A helical minibinder on a ribosomal RNA methyltransferase

The surface this binder covers is a patch of leucine-rich helices and adjoining loops, bordered by polar and charged side chains. It belongs to ribosomal RNA large subunit methyltransferase H from an unclassified Acidobacteriota bacterium, and the sequence shown may be one domain of that protein. Every structure here is computed, and every gain, loss or lack of change is an estimate rather than a measurement.

Target sequence: MKLRVVWVGKTKNPQLAKLCADYVSRIQHFLPLEVAEIKDPRGGIEAEGEKILSVFDASDRVAVLDPKGTAWTSEQLAKFVQQHMTSDPRRLTFVIGSPQGISDKVKRRADIQWSLSPLTFTHDLSRVLLLEQLYRALTIIRNLPYSK

Starting binder, 80 residues: QTEEDRENGYLLYYYVYDDDDDDDEAEEVIAEFLRNPQGRRMLRVLVKIFRNNPEARREFRRNFRQFVAERKRERRRRQQ

Structure prediction before any mutation:
């Protein structure tokens, strides 16, 4: 199984970009991870959505982050990822939208909408938090120590 | 909740508001966040980030204040 994370534009805060790189490196010790960083199309939420859709394969299993999505614990996220590892060979793709959200077309393509938090975060911070949650999920799957 | 979780809640509130700006909606948002283990884990991550990243802290403060303001506007619309 392969993980993919999709977002639009570069991480602007240099220290948050370093944290993202650190979590990506940690995750890659468990399984393949690709970060698909789409060039900002400069057309707002709908143009972002079209670019995001263009990077999916038809077989991708797509999870979008949405504050109104399903709230998962770290254990539930781990169970979800583990089920894909054992029973579904499709690429598992996580999508982070802009602060304005994710277009309706991307939401309709998504197999799952899940909520990282009831809070809204800046784009850069959301990237760090998503990657941290994926790493935490993998440590749970492998019964490895990580923070409380 | 542990003592660490309570201290982190206080720190998060301090990062977004000073002592002179009590805001009941902001307190409720933080309280909602602390009510379950997932929120408490995420708060620990946020505090670690903000200790050494003042720009990320300022960006979060602005974003959080906008979020709270939007919640207040939504409540006013429902009451009208």
């Amino acid at each position: 199984m392969k993980l993919r994370v999709v977002w639009v534009g570069k991480t602007k805060n240099p220290q948050l970009a370093k944290l993202c790189a650190d979590y990506v490196s940690r995750i890659q010790h468990f399984l393949p991870l690709e970060v698909a960083e789409i060039k900002d199309p400069r057309g707002g939420i709908e143009a972002e959505g079209e670019k995001i859709l263009s990077v999916f394969d038809a077989s991708d299993r797509v999870a979008v982050l949405d504050p109104k999505g399903t709230a998962w614990t770290s254990e539930q996220l781990a169970k979800f990822v583990q089920q894909h590892m054992t029973s579904d060979p499709r690429r598992l793709t996580f999508v982070i939208g802009s602060p304005q959200g994710i277009s309706d077309k991307v939401k309709r393509r998504a197999d799952i909408q899940w909520s990282l938090s009831p809070l809204t975060f800046t784009h850069d911070l959301s990237r760090v938090l998503l990657l941290e949650q994926l790493y935490r999920a993998l440590t749970i799957i492998r019964n490895l120590p990580y923070s409380k | 909740q542990t003592e660490e979780d309570r201290e982190n809640g206080y720190l998060l509130y301090y990062y977004v508001y000073d002592d002179d700006d009590d805001d009941d909606e902001a307190e409720e948002v933080i309280a909602e966040f602390l009510r379950n283990p997932q929120g408490r884990r995420m708060l620990r991550v946020l505090v670690k980030i903000f200790r050494n990243n003042p720009e990320a802290r300022r960006e979060f403060r602005r974003n959080f204040r906008q979020f709270v303001a939007e919640r207040k506007r939504e409540r006013r619309r429902r009451q009208q």

The binder's third helix lies across the target's L19, L116, L125 and L129, while its fourth follows the target loop from L119 to T122. All mutations are in the binder. Each design is made from the running best, initially the starting sequence, and compared with it.

N to K at position 63 is predicted to be tolerated. In the fourth helix, the lysine rests against the target's T120 and T122 just as the asparagine does, so the extra length and charge find no new partner. The running best is unchanged.

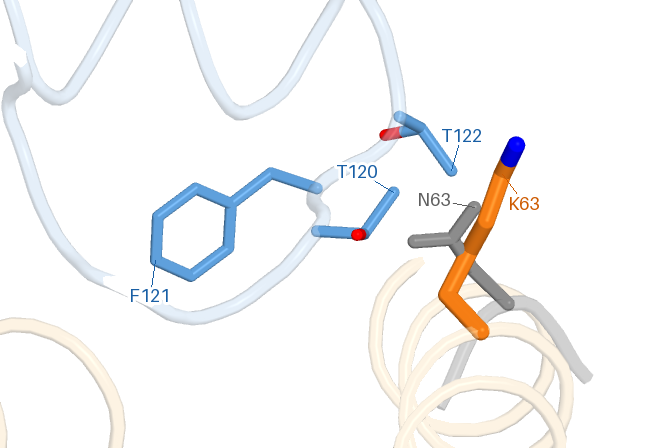
N to K at position 63 near the target's T120, F121 and T122, with the old side chain gray, the new one orange and target residues blue. Throughout, dashed lines are the polar contacts of just the one model drawn; only those that persist from model to model count as bonds in the text.

Q to T at position 38 performs about the same in silico. This third-helix glutamine touches the target's T73 and hydrogen bonds to Q133 and to both the side chain and backbone of S74. The shorter threonine keeps only the backbone bond, suggesting that the rest is dispensable. The mutation is not retained.

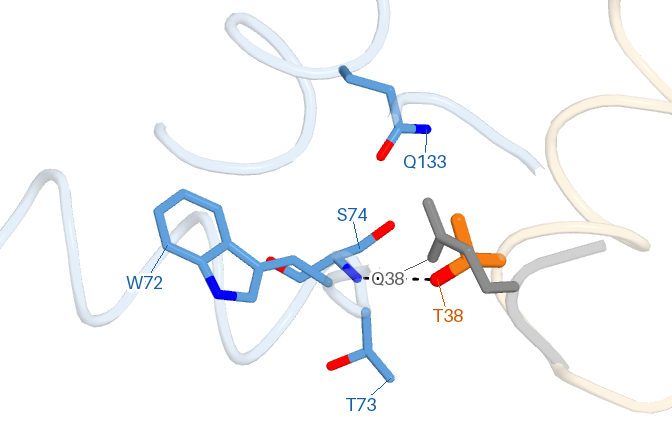
Q to T at position 38, with the target's W72, T73, S74 and Q133.

Combining Q to T at position 38, R to A at position 62 and A to E at position 69 is also predicted to be neutral. T38 again bonds to the backbone of the target's S74. Positions 62 and 69, in the fourth helix, have no lasting contact with the target before or after, which may be why their charges matter little. The starting sequence remains the running best.

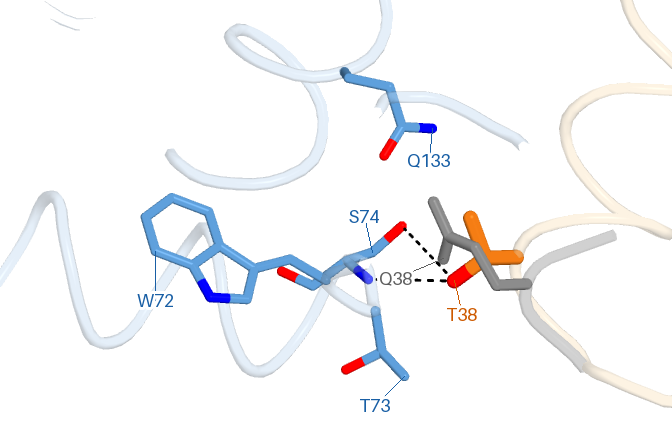
Q to T at position 38 in the combined design, beside the target's W72, T73, S74 and Q133.

A design with N to P at position 52, F to R at position 60 and F to I at position 67 is expected to be a much weaker binder. Originally N52 grazes the target's Q15, while F60 and F67 lie against its F121 and L119. The mutant cannot be placed reliably, so its contacts are unknown. Proline may distort the end of the third helix, and arginine brings charge to a greasy site, but no single mutation can be blamed.

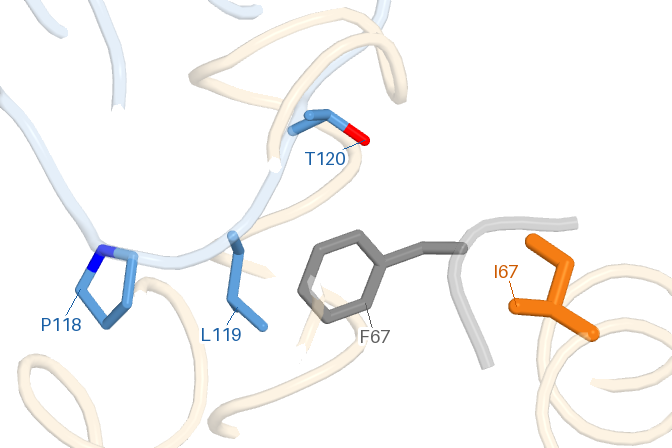
F to I at position 67, laid onto the earlier design's pose, with the target's P118, L119 and T120.

E to P at position 59 underperforms in silico. The glutamate sits close to the like-charged D124 of the target, whereas proline only brushes T122. Nearby, the binder's N53 loses its hydrogen bond to the target's N13, although E55 gains one, and the binder's A56 and N63 lose contact with L16 and T122. Proline lacks a backbone NH, so disturbance of the fourth helix plausibly outweighs any relief from repulsion.

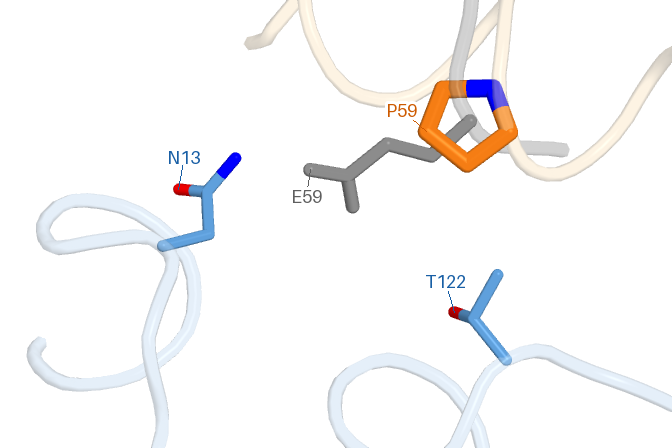
E to P at position 59, with the target's N13 and T122.

Together, Q to T at position 38, M to I at position 42 and F to Q at position 60 are predicted to be advantageous. T38 touches the target's T73 and bonds to S74. In the third helix, I42 keeps the methionine's contacts with the target's L116 and L129 but gives up F121 and Q133. Q60 still lies against the target's F121, now reaches L125, and hydrogen bonds to the backbone of T120 and T122. An amide can satisfy a loop's exposed backbone as a phenyl ring cannot, which is an attractive explanation, though the contributions of positions 42 and 60 are not separated. All three mutations enter the new running best.

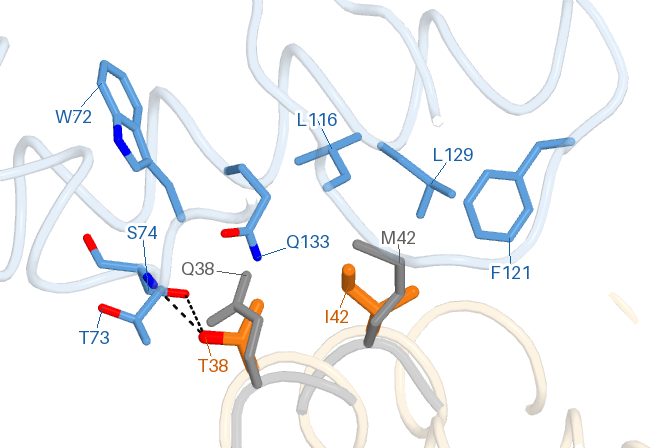
Q to T at position 38 and M to I at position 42, with target residues including S74, L116, F121 and L129.

Changing N to R at position 53, E to S at position 55 and E to T at position 59 is predicted to be severely damaging. In the running best, N53, in the loop between the third and fourth helices, hydrogen bonds to the target's N13. E55 skims that same residue, and E59 is near the target's D124. No dependable binding arrangement emerges for the mutant. Losing the asparagine's bond or reshaping the turn could be responsible, but the effects cannot be disentangled.

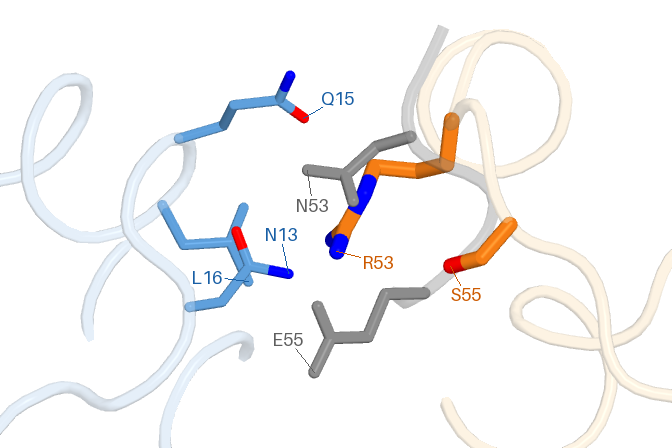
N to R at position 53 and E to S at position 55, laid onto the earlier design's pose near the target's N13, Q15 and L16.

N to K at position 63, now in the new background, makes no appreciable difference in silico. Here the asparagine hydrogen bonds to the target's T120 and touches F121. Lysine gives up the bond and lies along T120, F121 and T122, apparently an even exchange. N63 stays.

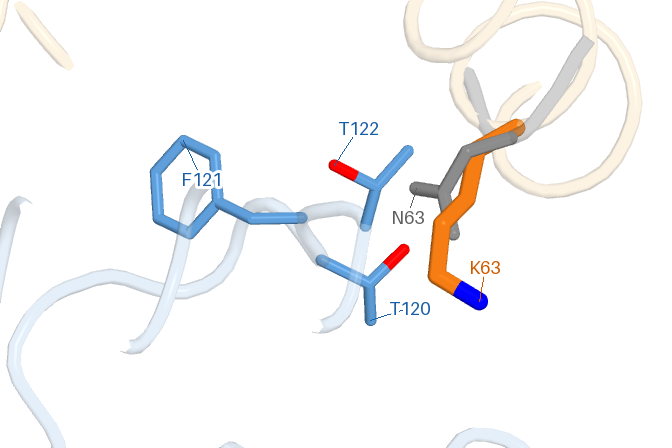
N to K at position 63, with the target's T120, F121 and T122.

F to A at position 33 is predicted to be tolerated. This second-helix ring contacts the target's L119 and F121, while alanine contacts P118 and L119. The binder's V29 and E32 also come against the target's L119 and P118, which may offset the missing ring and the contacts lost by its Q60, N63 and F67. The running best keeps F33.

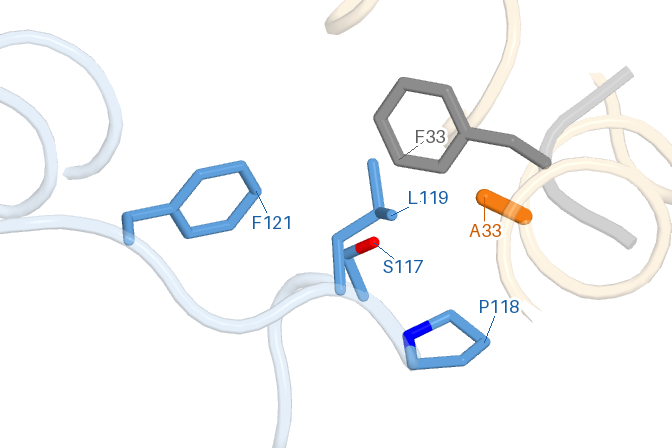
F to A at position 33, with the target's S117, P118, L119 and F121.

With R to Q at position 41, F to V at position 50 and E to Y at position 59, the design underperforms badly in silico. Q41 bonds to the target's S74 and stays against R136, but the arginine's salt bridge to E75 is gone. V50 no longer reaches the target's L125, and the neighboring binder residue L46 loses F121 and L129. Y59 gains contact with the target's T122. The lost ion pair and thinner hydrophobic packing are both plausible causes, and neither is tested alone.

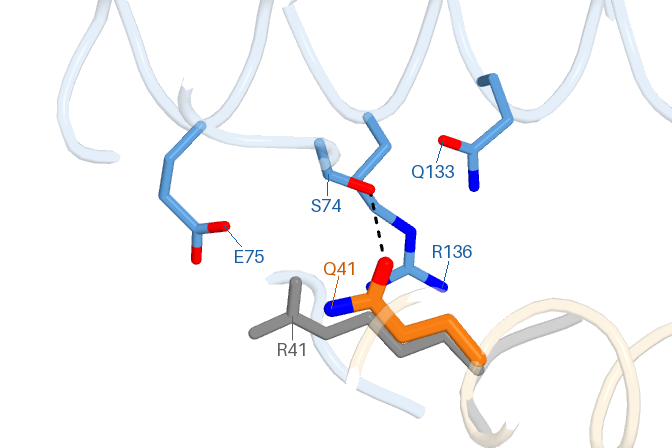
R to Q at position 41, with the target's S74, E75, Q133 and R136.

L to M at position 46 is expected to give a weaker binder. From the middle of the third helix, both side chains touch the target's F121, L125 and L129, so the contacts do not explain the result. Branched leucine may simply fit this hydrophobic site better than flexible methionine.

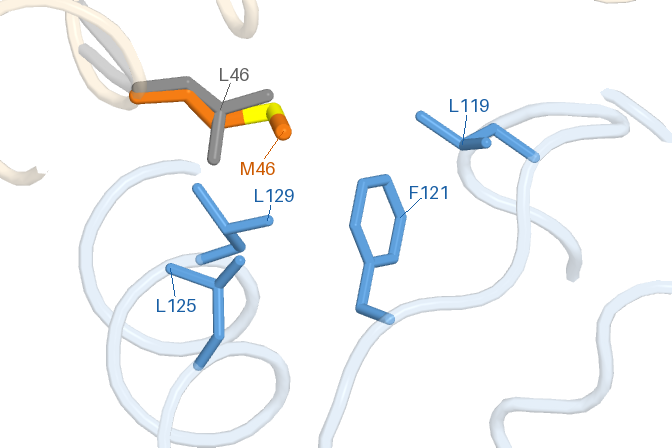
L to M at position 46, with the target's L119, F121, L125 and L129.

The combination of I to P at position 49, F to M at position 64 and F to M at position 67 is predicted to be highly damaging. In the running best, I49 sits against the target's L19 and L125, F64 against L119, and F67 against P118, L119 and T120. The mutant's placement is too uncertain to read contacts from. Proline within the third helix is a natural suspect, but two aromatic rings are removed at the same time.

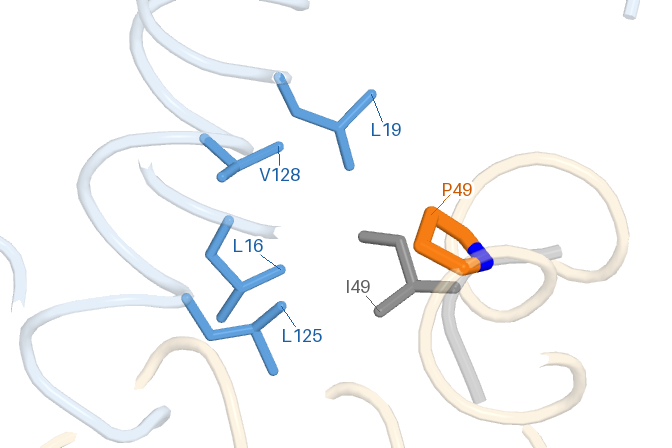
I to P at position 49, laid onto the earlier design's pose, with the target's L16, L19, L125 and V128.

On its own, F to M at position 64 is predicted to be tolerated. Methionine preserves the contact with the target's L119. The preceding failure therefore more likely involves position 49, position 67 or the combination. The running best is unchanged.

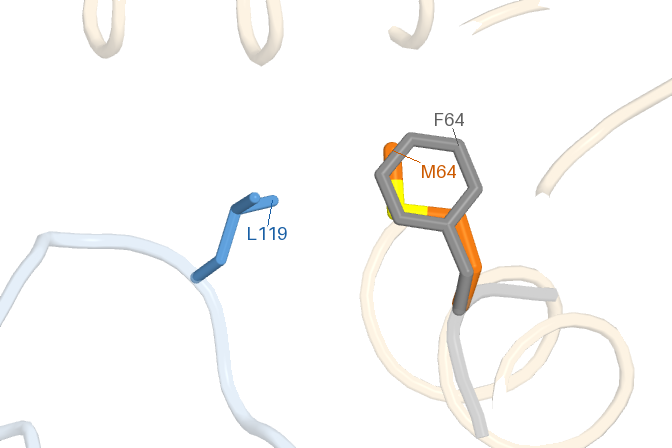
F to M at position 64, beside the target's L119.

F to I at position 64 likewise leaves the computed performance about level. Isoleucine also touches the target's L119. The binder's F67 loses P118 and L119, while its V29 and E32 pick those residues up. Position 64 seems to accept nonpolar side chains of varied shape, and F64 is kept.

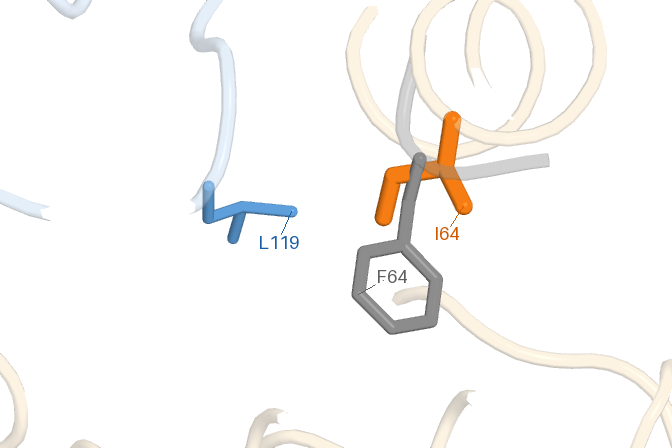
F to I at position 64, beside the target's L119.

E to D at position 55 is predicted to be neutral. Either acid, near the start of the fourth helix, has only a glancing contact with the target's N13, so shortening it presumably costs little. E55 remains.

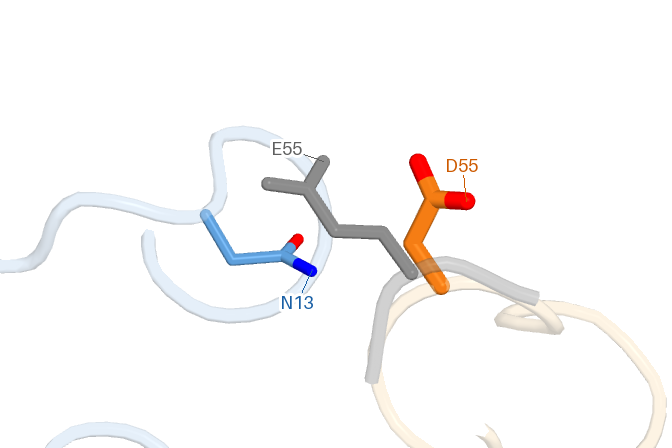
E to D at position 55, near the target's N13.

G to E at position 39 outperforms the running best in silico. Glycine makes no sustained contact from this third-helix position, whereas glutamate hydrogen bonds to the target's S117. The binder's N63 also gains a bond to the backbone of the target's T120 while losing contact with F121. A carboxylate is a good acceptor for a serine hydroxyl, and replacing glycine may steady the helix too. This design becomes the running best.

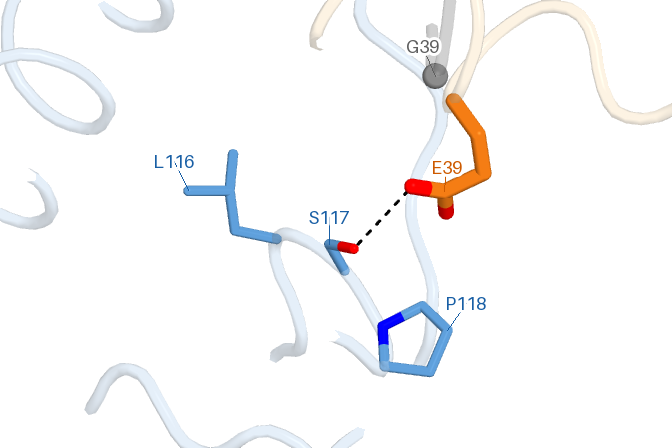
G to E at position 39, with the target's L116, S117 and P118.

R to E at position 44 is predicted to be damaging. The third-helix arginine hydrogen bonds to the backbone of K148, the last residue of the target sequence, while glutamate makes no persistent contact. An acid cannot replace arginine as a donor to backbone oxygen, which probably accounts for the decline. R44 is kept.

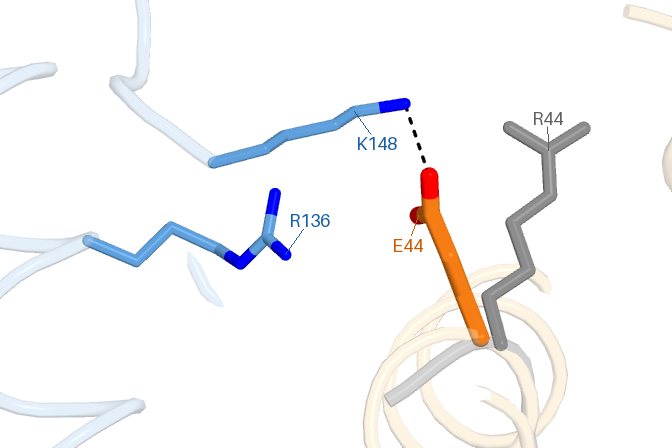
R to E at position 44, with the target's R136 and K148.

The best design overall carries Q to T at position 38, G to E at position 39, M to I at position 42 and F to Q at position 60. It is expected to be a much stronger binder than the starting sequence, and its interface is modelled with confidence.

Final binder: QTEEDRENGYLLYYYVYDDDDDDDEAEEVIAEFLRNPTERRILRVLVKIFRNNPEARREQRRNFRQFVAERKRERRRRQQ

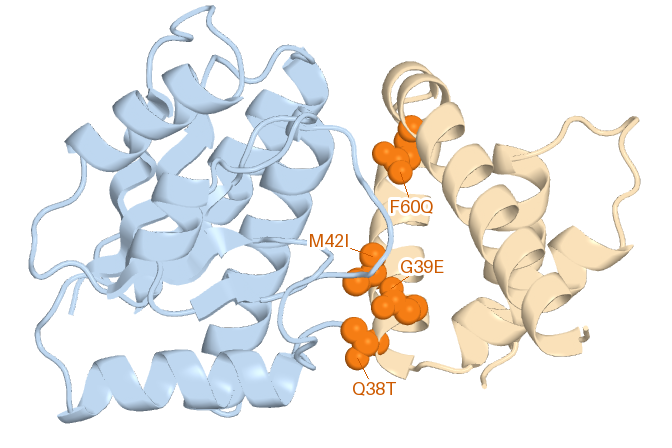
The whole final complex, with the target pale blue, the binder pale orange and side chains that differ from the start as orange spheres.

For this target, the predictions favor a hydrophobic third helix with well-placed polar partners around it. The binder's I42, V45, L46, I49 and F50 cover the target's L19, L116, L125 and L129, with leucine preferred to methionine at position 46. The binder's F33, F64 and F67 gather around the target's P118 and L119, although position 33 accepts alanine and position 64 other nonpolar residues.

Among polar positions, the clearest support is for glutamate at 39, facing the target's S117, and arginine rather than glutamate at 44, facing the K148 backbone. Evidence from combined mutations also favors Q60 against the backbone of the target's T120 and T122, R41 paired with its E75, and N53 bonded to its N13. Binder positions 38, 55, 62, 63 and 69 accommodate the substitutions tried. The predictions argue against proline in the contacting helices, and against shrinking hydrophobic side chains while also removing the polar links around them.